User: Which surface of the target, a bacterial SnoaL-like domain-containing protein, does this antibody Fv cover?

Target: MTERSEASVETLKAITAAFNAHDLDAIMEFFAEDCSLDMPRGPEPWGQRLTGKDAVRAGLATRFAGLPDVHYGEDRHWVSGDLGVSEWLLTGTRADGEKVCVRGCDHWEFRGGEVIRKDSYWKIVEPAT

Starting binder: VH: QVQLQESGPGLVKPSETLSLTCTVSGFSFDTFFDHWVRQAPGKGLEWLGVIASNGSTFYNTPFTSRLTISVDTSKNQFSLKLSSVTAADTAVYYCARGPNLYRLHWGQGTLVTVSS VL: EIVLTQSPDFQSVTPKEKVTITCRASQSVYIVLHWYQQKPDQSPKLLIKHTSKLESGIPSRFSGSGSGTDFTLTINSLEAEDAATYYCQQVNIKNNTFGQGTKLEIK

Co-folded model of the target and the binder:
Amino acid sequence: MTERSEASVETLKAITAAFNAHDLDAIMEFFAEDCSLDMPRGPEPWGQRLTGKDAVRAGLATRFAGLPDVHYGEDRHWVSGDLGVSEWLLTGTRADGEKVCVRGCDHWEFRGGEVIRKDSYWKIVEPAT
Amino acid sequence: QVQLQESGPGLVKPSETLSLTCTVSGFSFDTFFDHWVRQAPGKGLEWLGVIASNGSTFYNTPFTSRLTISVDTSKNQFSLKLSSVTAADTAVYYCARGPNLYRLHWGQGTLVTVSS
Amino acid sequence: EIVLTQSPDFQSVTPKEKVTITCRASQSVYIVLHWYQQKPDQSPKLLIKHTSKLESGIPSRFSGSGSGTDFTLTINSLEAEDAATYYCQQVNIKNNTFGQGTKLEIK
Repeated sequence: MTERSEASVETLKAITAAFNAHDLDAIMEFFAEDCSLDMPRGPEPWGQRLTGKDAVRAGLATRFAGLPDVHYGEDRHWVSGDLGVSEWLLTGTRADGEKVCVRGCDHWEFRGGEVIRKDSYWKIVEPAT
Repeated sequence: QVQLQESGPGLVKPSETLSLTCTVSGFSFDTFFDHWVRQAPGKGLEWLGVIASNGSTFYNTPFTSRLTISVDTSKNQFSLKLSSVTAADTAVYYCARGPNLYRLHWGQGTLVTVSS
Repeated sequence: EIVLTQSPDFQSVTPKEKVTITCRASQSVYIVLHWYQQKPDQSPKLLIKHTSKLESGIPSRFSGSGSGTDFTLTINSLEAEDAATYYCQQVNIKNNTFGQGTKLEIK
């Protein structure tokens, strides 16, 4: 009997818990070897695309290095077949002390219970006038 | 190769402030999490709080009014101040640091006794 | 606020026995649960991370299982050196909780 994670709200909650633990090992257990990650920022319309499990791990490591106290709260999740969406409130503190508080979402694609794509989006927060 | 060493007074009078410093050597990561954990005699482990390398702190709820944790990255040190101590604060105090929240390098612990 | 409750609090064991320790969380911690060993007068030592992943240098007689709220640490053939207190832990950036501990003694 297979014990693989299926695309489900419980799986997305488990992934969020791994992110909030800053646990790259636990996070990457959900990902397929041929996975990809579209970072929310980058030079392309899709941000910056990282391909393969090693590149995805390095990209996520950069997030935790840039925001050592990052937390994904108020999370809500939906699934439909092999597709998933997570919404959250991201909080953290930059190296210069600037607080980050932004809503965002991830679009997930699964294959056989493993993540093959994470596509991340952030709201653009403008300075108050 | 990573080493942590707690230092500070082993005896503190009631109502005073318990102050400890942890000195770290051999740790090569720029991003880290520094914890204080204590263990009262014959009791289990009790997490006090954490400071991230960027200075952000999170304290266990019972201690939020009495606890201050700080980090000095230039000295590879972090510290604990616990104000208004009572005999209930008698414990072995451990410092710990890791690149993530669970894979920690621990100090050997130092006993702090709160007594008149 | 997550409470971790271990069972049993204390167990007297014989070498070569299979020993099972449980940890129950008051709410789901999914797979993010770790196990520590603490020998007398020593600092805690990580045994198992993420429920079931053995830390480097830990003997293969240790194993972990579970998910959600119910977790188990197993020692398949106890050695005398395994006499210690064992703690489960859940942690994220805002919360860190240890179980109350399970003390194993050799008969």

Expert: VL lies mainly over a helical surface that includes target A14, A17, A26 and F30, while VH reaches the loops around target H22, D23, P68 and D69. These structures and all the effects that follow are computed predictions, with no binding measurements behind them.

Binder positions are marked VH or VL, and unmarked residues are the target's. Numbering runs sequentially along each chain, without an antibody scheme. Each mutant is compared with the parent, the best design so far.

User: How would you characterise the effect of VH S56N on binding?

Expert: Neutral: predicted binding is essentially unaltered, so the parent stays. In CDR-H2, serine hydrogen-bonds to target D69 and T93 and rests against D69. Asparagine keeps both bonds without that packing, which suggests that either small polar side chain can serve these partners.

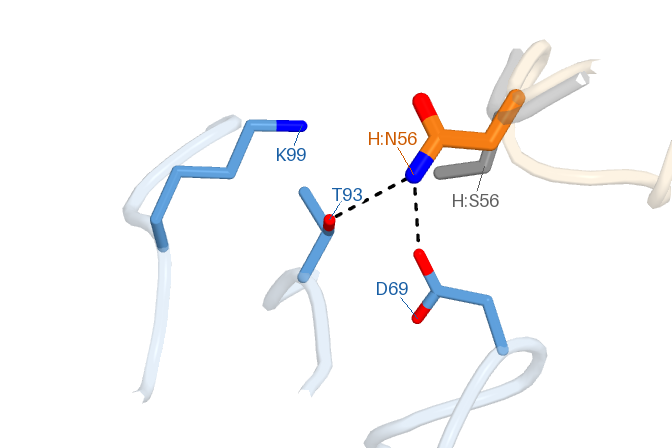
VH S56N beside target D69, T93 and K99, with the old side chain in gray, the new one in orange and target residues in blue. Throughout, dashed lines are the polar contacts of just the one model drawn; the description keeps to bonds found in a majority of the models.

User: Is VL K49N likely to strengthen binding?

Expert: No, it is predicted to weaken it, and lysine stays. This framework residue only grazes target D25, yet the asparagine mutant cannot be placed reliably on the target. A positive charge near that acidic surface may help, but so faint a contact does not establish the cause.

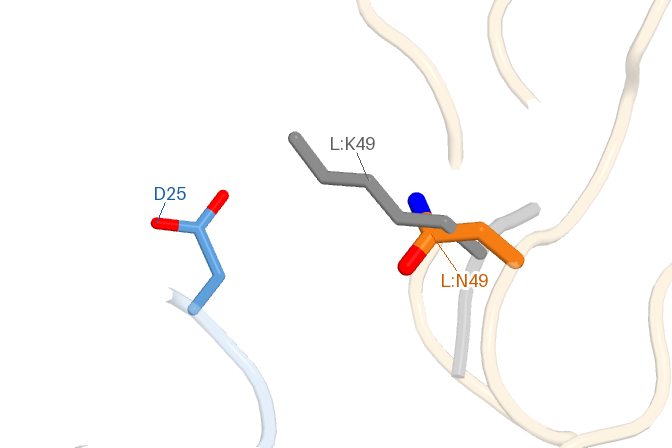
VL K49N near target D25.

User: If VL V32R went into the binder, would the complex be more or less stable?

Expert: Less stable, by the prediction, so the mutation is dropped. Valine in CDR-L1 sits against target A17, whereas the arginine mutant has no dependable binding arrangement. A long, charged side chain plausibly fits badly among alanines, whose methyl groups offer nothing to offset its charge.

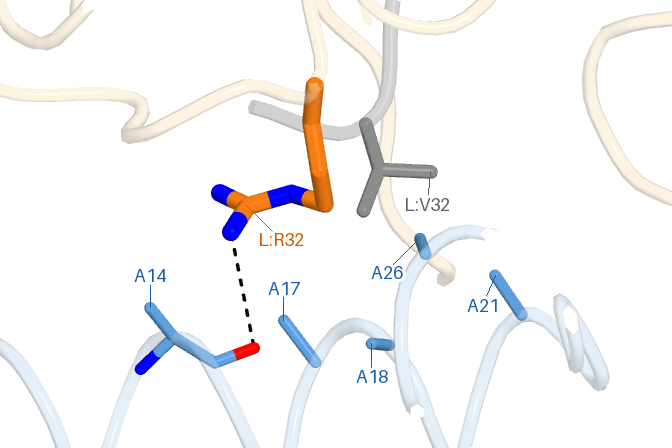
VL V32R with target A14, A17, A18, A21 and A26.

User: What happens to binding when the binder carries VL I93Y?

Expert: Binding is expected to deteriorate, and isoleucine is retained. This CDR-L3 residue forms a backbone-to-backbone hydrogen bond with target N20 and lies against D69 and H71. Tyrosine may be too bulky here, although the mutant's placement is too uncertain to show its contacts.

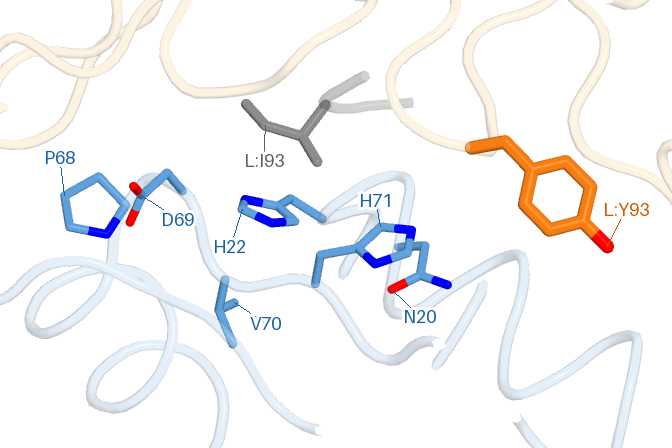
VL I93Y laid onto the parent's pose, with target N20, H22, P68, D69, V70 and H71.

User: What is the effect of VL I31F on binding?

Expert: Favourable: predicted binding improves, and this mutant becomes the parent. Isoleucine in CDR-L1 contacts target F30. Phenylalanine keeps that contact and also reaches A14, A18 and A26. Small alanine side chains leave room for a broad ring, which probably covers this nonpolar patch more fully.

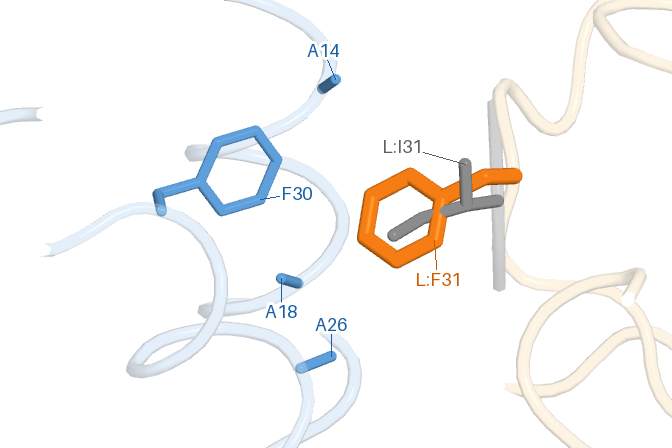
VL I31F with target A14, A18, A26 and F30.

User: Is VH F33Y likely to strengthen binding?

Expert: Yes, the predicted gain is large, and the mutation joins VL I31F in the parent. Phenylalanine in CDR-H1 leans on target H22. Tyrosine packs against both H22 and P68, and hydrogen-bonds to H22 and the backbone of P68. Elsewhere, VH F58 picks up contact with D69, and VL I93 with H22.

The only chemical addition is a hydroxyl, so the likely explanation is that it anchors the ring between two target loops while preserving aromatic packing.

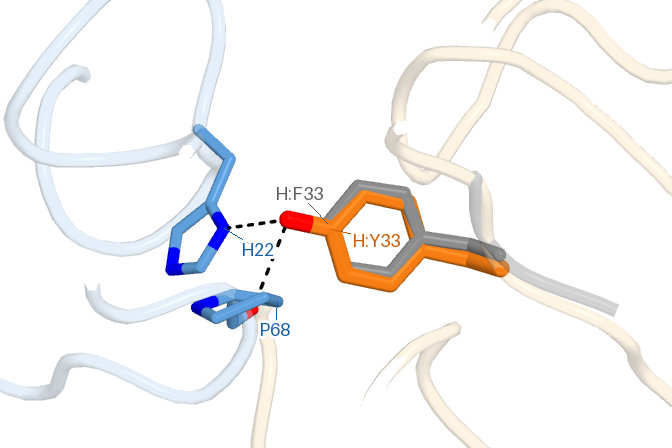
VH F33Y with target H22 and P68.

User: With VH R103P, would the complex be more or less stable?

Expert: Less stable in the model, so arginine remains. At this CDR-H3 position, arginine just brushes target D25, and proline makes no consistent contact. Neighbouring VH Y102 loses both its hydrogen bond and its packing with D23, while VH N100 gains contact with D23 and VL V91 with A21. Proline restricts the backbone and may reshape the loop unfavourably. Removing a positive charge near two aspartates could also contribute.

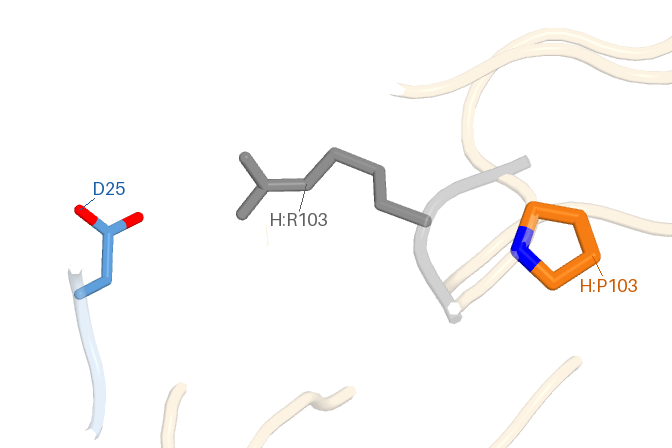
VH R103P near target D25.

User: What happens to binding with VH T31V?

Expert: Predicted binding stays about level, and the parent keeps threonine. In CDR-H1, threonine skims target F64, A65 and P68, while valine settles against A65. The two side chains are similar in size, and exchanging a hydroxyl for a methyl seems to matter little at such a lightly engaged position.

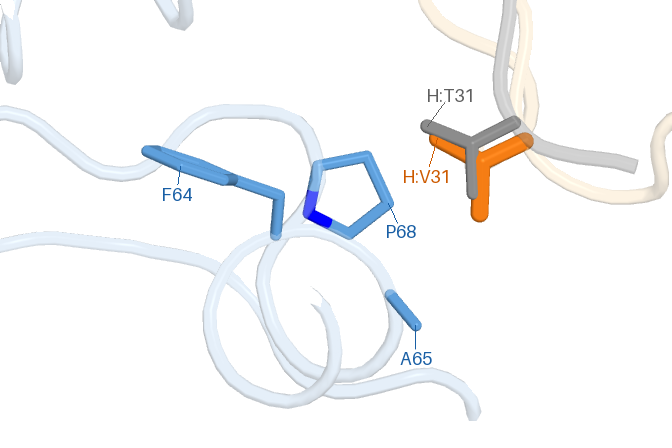
VH T31V with target F64, A65 and P68.

User: How would you characterise the effect of VL V32I?

Expert: Favourable: modelled binding improves, and the mutation is carried forward with VL I31F+VH F33Y. Valine contacts target A17, whereas isoleucine, one carbon larger, spans A17, A18 and A21. The gain comes despite the loss of the hydrogen bond from VH Y102 to D23. Taken with the arginine mutant, this suggests that the alanine patch rewards a modest increase in nonpolar bulk but does not suit a long, charged group.

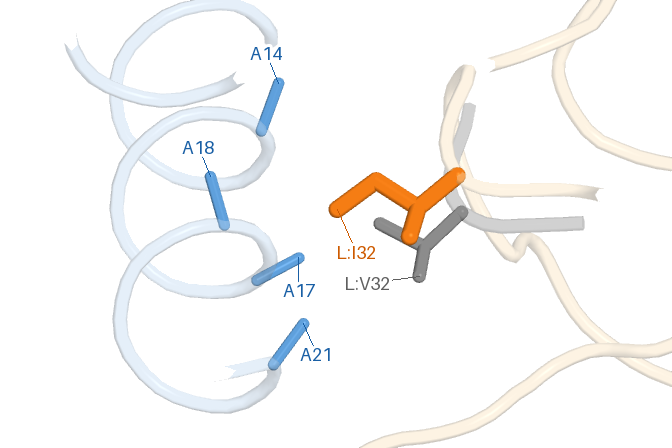
VL V32I with target A14, A17, A18 and A21.

User: Is VH S53T likely to strengthen binding?

Expert: No, it is predicted to be neutral, so serine stays. Both residues make only glancing contact with target P68 from CDR-H2. The extra methyl of threonine apparently finds little surface to bury.

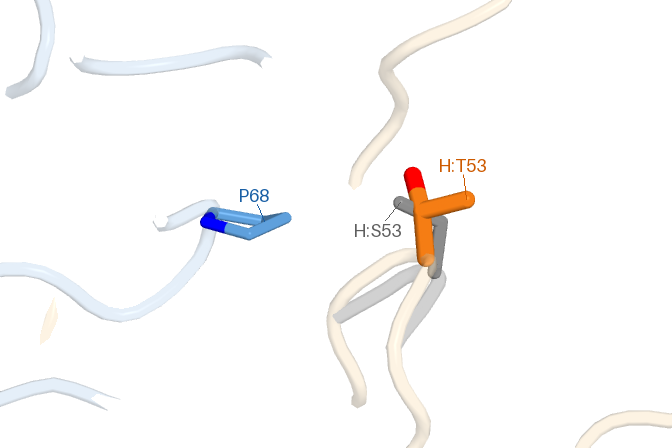
VH S53T near target P68.

User: Would VL I93S make the complex more or less stable?

Expert: Much less stable, according to the prediction, and the parent is unchanged. Serine preserves the backbone bond to target N20 and the contact with H22, and adds hydrogen bonds to H71 and the backbone of V70. However, it gives up isoleucine's packing against D69 and H71. VH F58 also loses contact with D69, and VL I32 with A21.

New hydrogen bonds partly just replace bonds to water, so they probably cannot repay the lost packing.

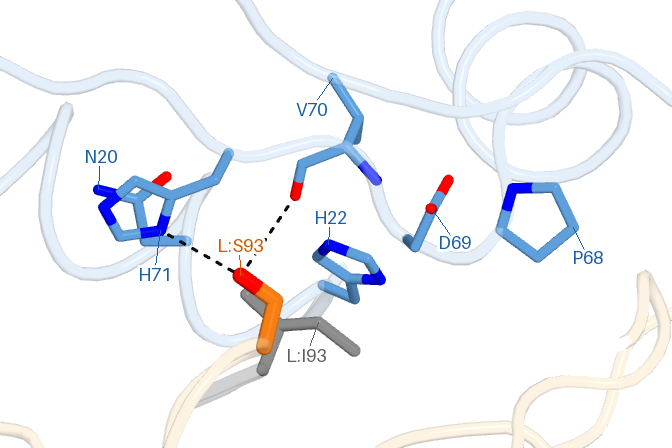
VL I93S with target N20, H22, P68, D69, V70 and H71.

User: What happens to binding when the binder carries VH L101K?

Expert: Predicted binding deteriorates sharply, so leucine is kept. From CDR-H3, leucine presses against target A21 and H22, while lysine holds no lasting contact with the target. Its charged tip likely prefers water, leaving that surface without its hydrophobic partner.

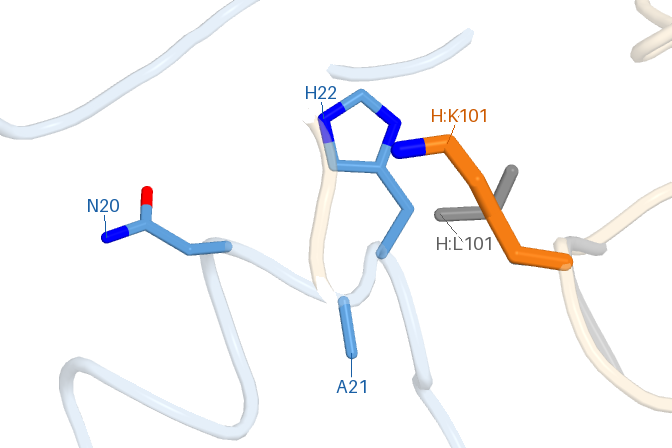
VH L101K with target N20, A21 and H22.

User: What is the effect of VL I93H on binding?

Expert: Strongly unfavourable: computed binding suffers greatly, and isoleucine stays. Histidine retains the backbone bond to target N20 and the packing against D69 and H71, and adds a hydrogen bond to H71. It loses contact with H22, however. Contacts also lapse between VH A52 and P68, VH F58 and D69, and VL I32 and A21.

Tyrosine, serine and histidine all fall short of isoleucine, which suggests that its branched, nonpolar shape helps seat the surrounding interface.

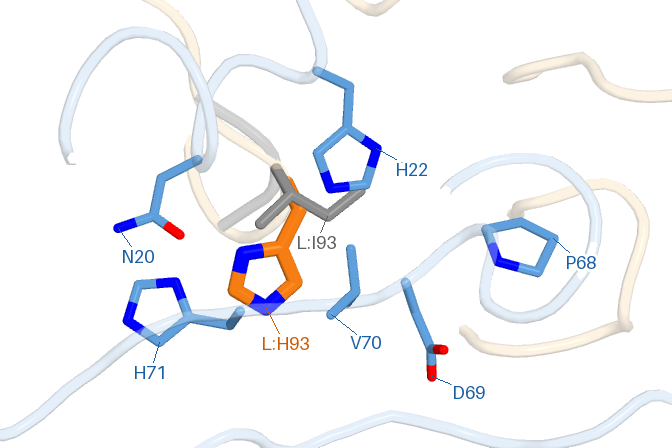
VL I93H with target N20, H22, P68, D69, V70 and H71.

User: Is VL Y30R likely to strengthen binding?

Expert: No, it is predicted to weaken it greatly, so tyrosine remains. Both residues lie along target K13, A14 and A17 from CDR-L1. Arginine adds a salt bridge to E10 but brings its positive charge close to K13, and VL I32 loses contact with A21. Repulsion and the loss of the flat ring may together outweigh the salt bridge.

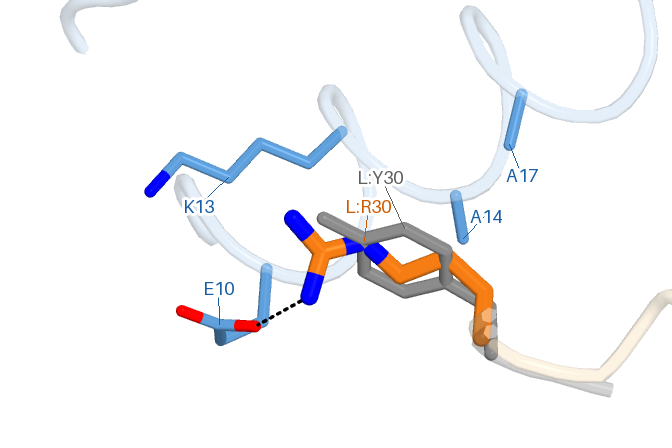
VL Y30R with target E10, K13, A14 and A17.

User: Which design ranks best overall, and what does this target want from a binder?

Expert: The best of the series is VL I31F+VH F33Y+VL V32I. It is predicted to bind far better than the starting design, and its interface is modelled with confidence.

Sequence: VH: QVQLQESGPGLVKPSETLSLTCTVSGFSFDTFYDHWVRQAPGKGLEWLGVIASNGSTFYNTPFTSRLTISVDTSKNQFSLKLSSVTAADTAVYYCARGPNLYRLHWGQGTLVTVSS VL: EIVLTQSPDFQSVTPKEKVTITCRASQSVYFILHWYQQKPDQSPKLLIKHTSKLESGIPSRFSGSGSGTDFTLTINSLEAEDAATYYCQQVNIKNNTFGQGTKLEIK

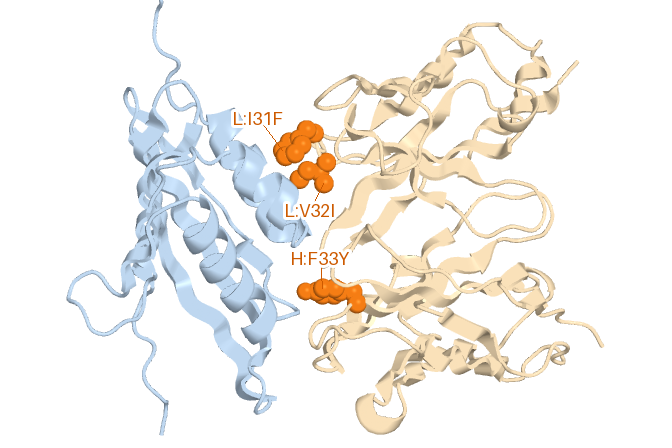
The whole final complex, with the target in pale blue, the binder in pale orange and the side chains of VH Y33, VL F31 and VL I32 as orange spheres.

On the alanine-rich helical surface, the predictions favor aromatic and aliphatic cover: VL Y30 along target K13, A14 and A17, VL F31 against A26 and F30, and VL I32 over A17, A18 and A21.

At the target's loops, they favor a ring that can also hydrogen-bond, with VH Y33 linking H22 and P68. Branched hydrophobic residues suit this region too, with VH L101 on A21 and H22, and VL I93 on H22, D69 and H71. Polar contacts complete the interface, with VH N54 and VH S56 bonding to D69, VL H50 to D23, and VL K53 pairing with E29, though of these only VH 56 is varied here.

Conservative mutations at VH 31, VH 53 and VH 56 make little predicted difference. The predictions argue against positive charge at VL 30, VL 32 or VH 101, proline at VH 103, asparagine at VL 49, and trading the fit of VL I93 for a ring or extra hydrogen bonds. They favor a new polar contact where it comes with the existing packing intact.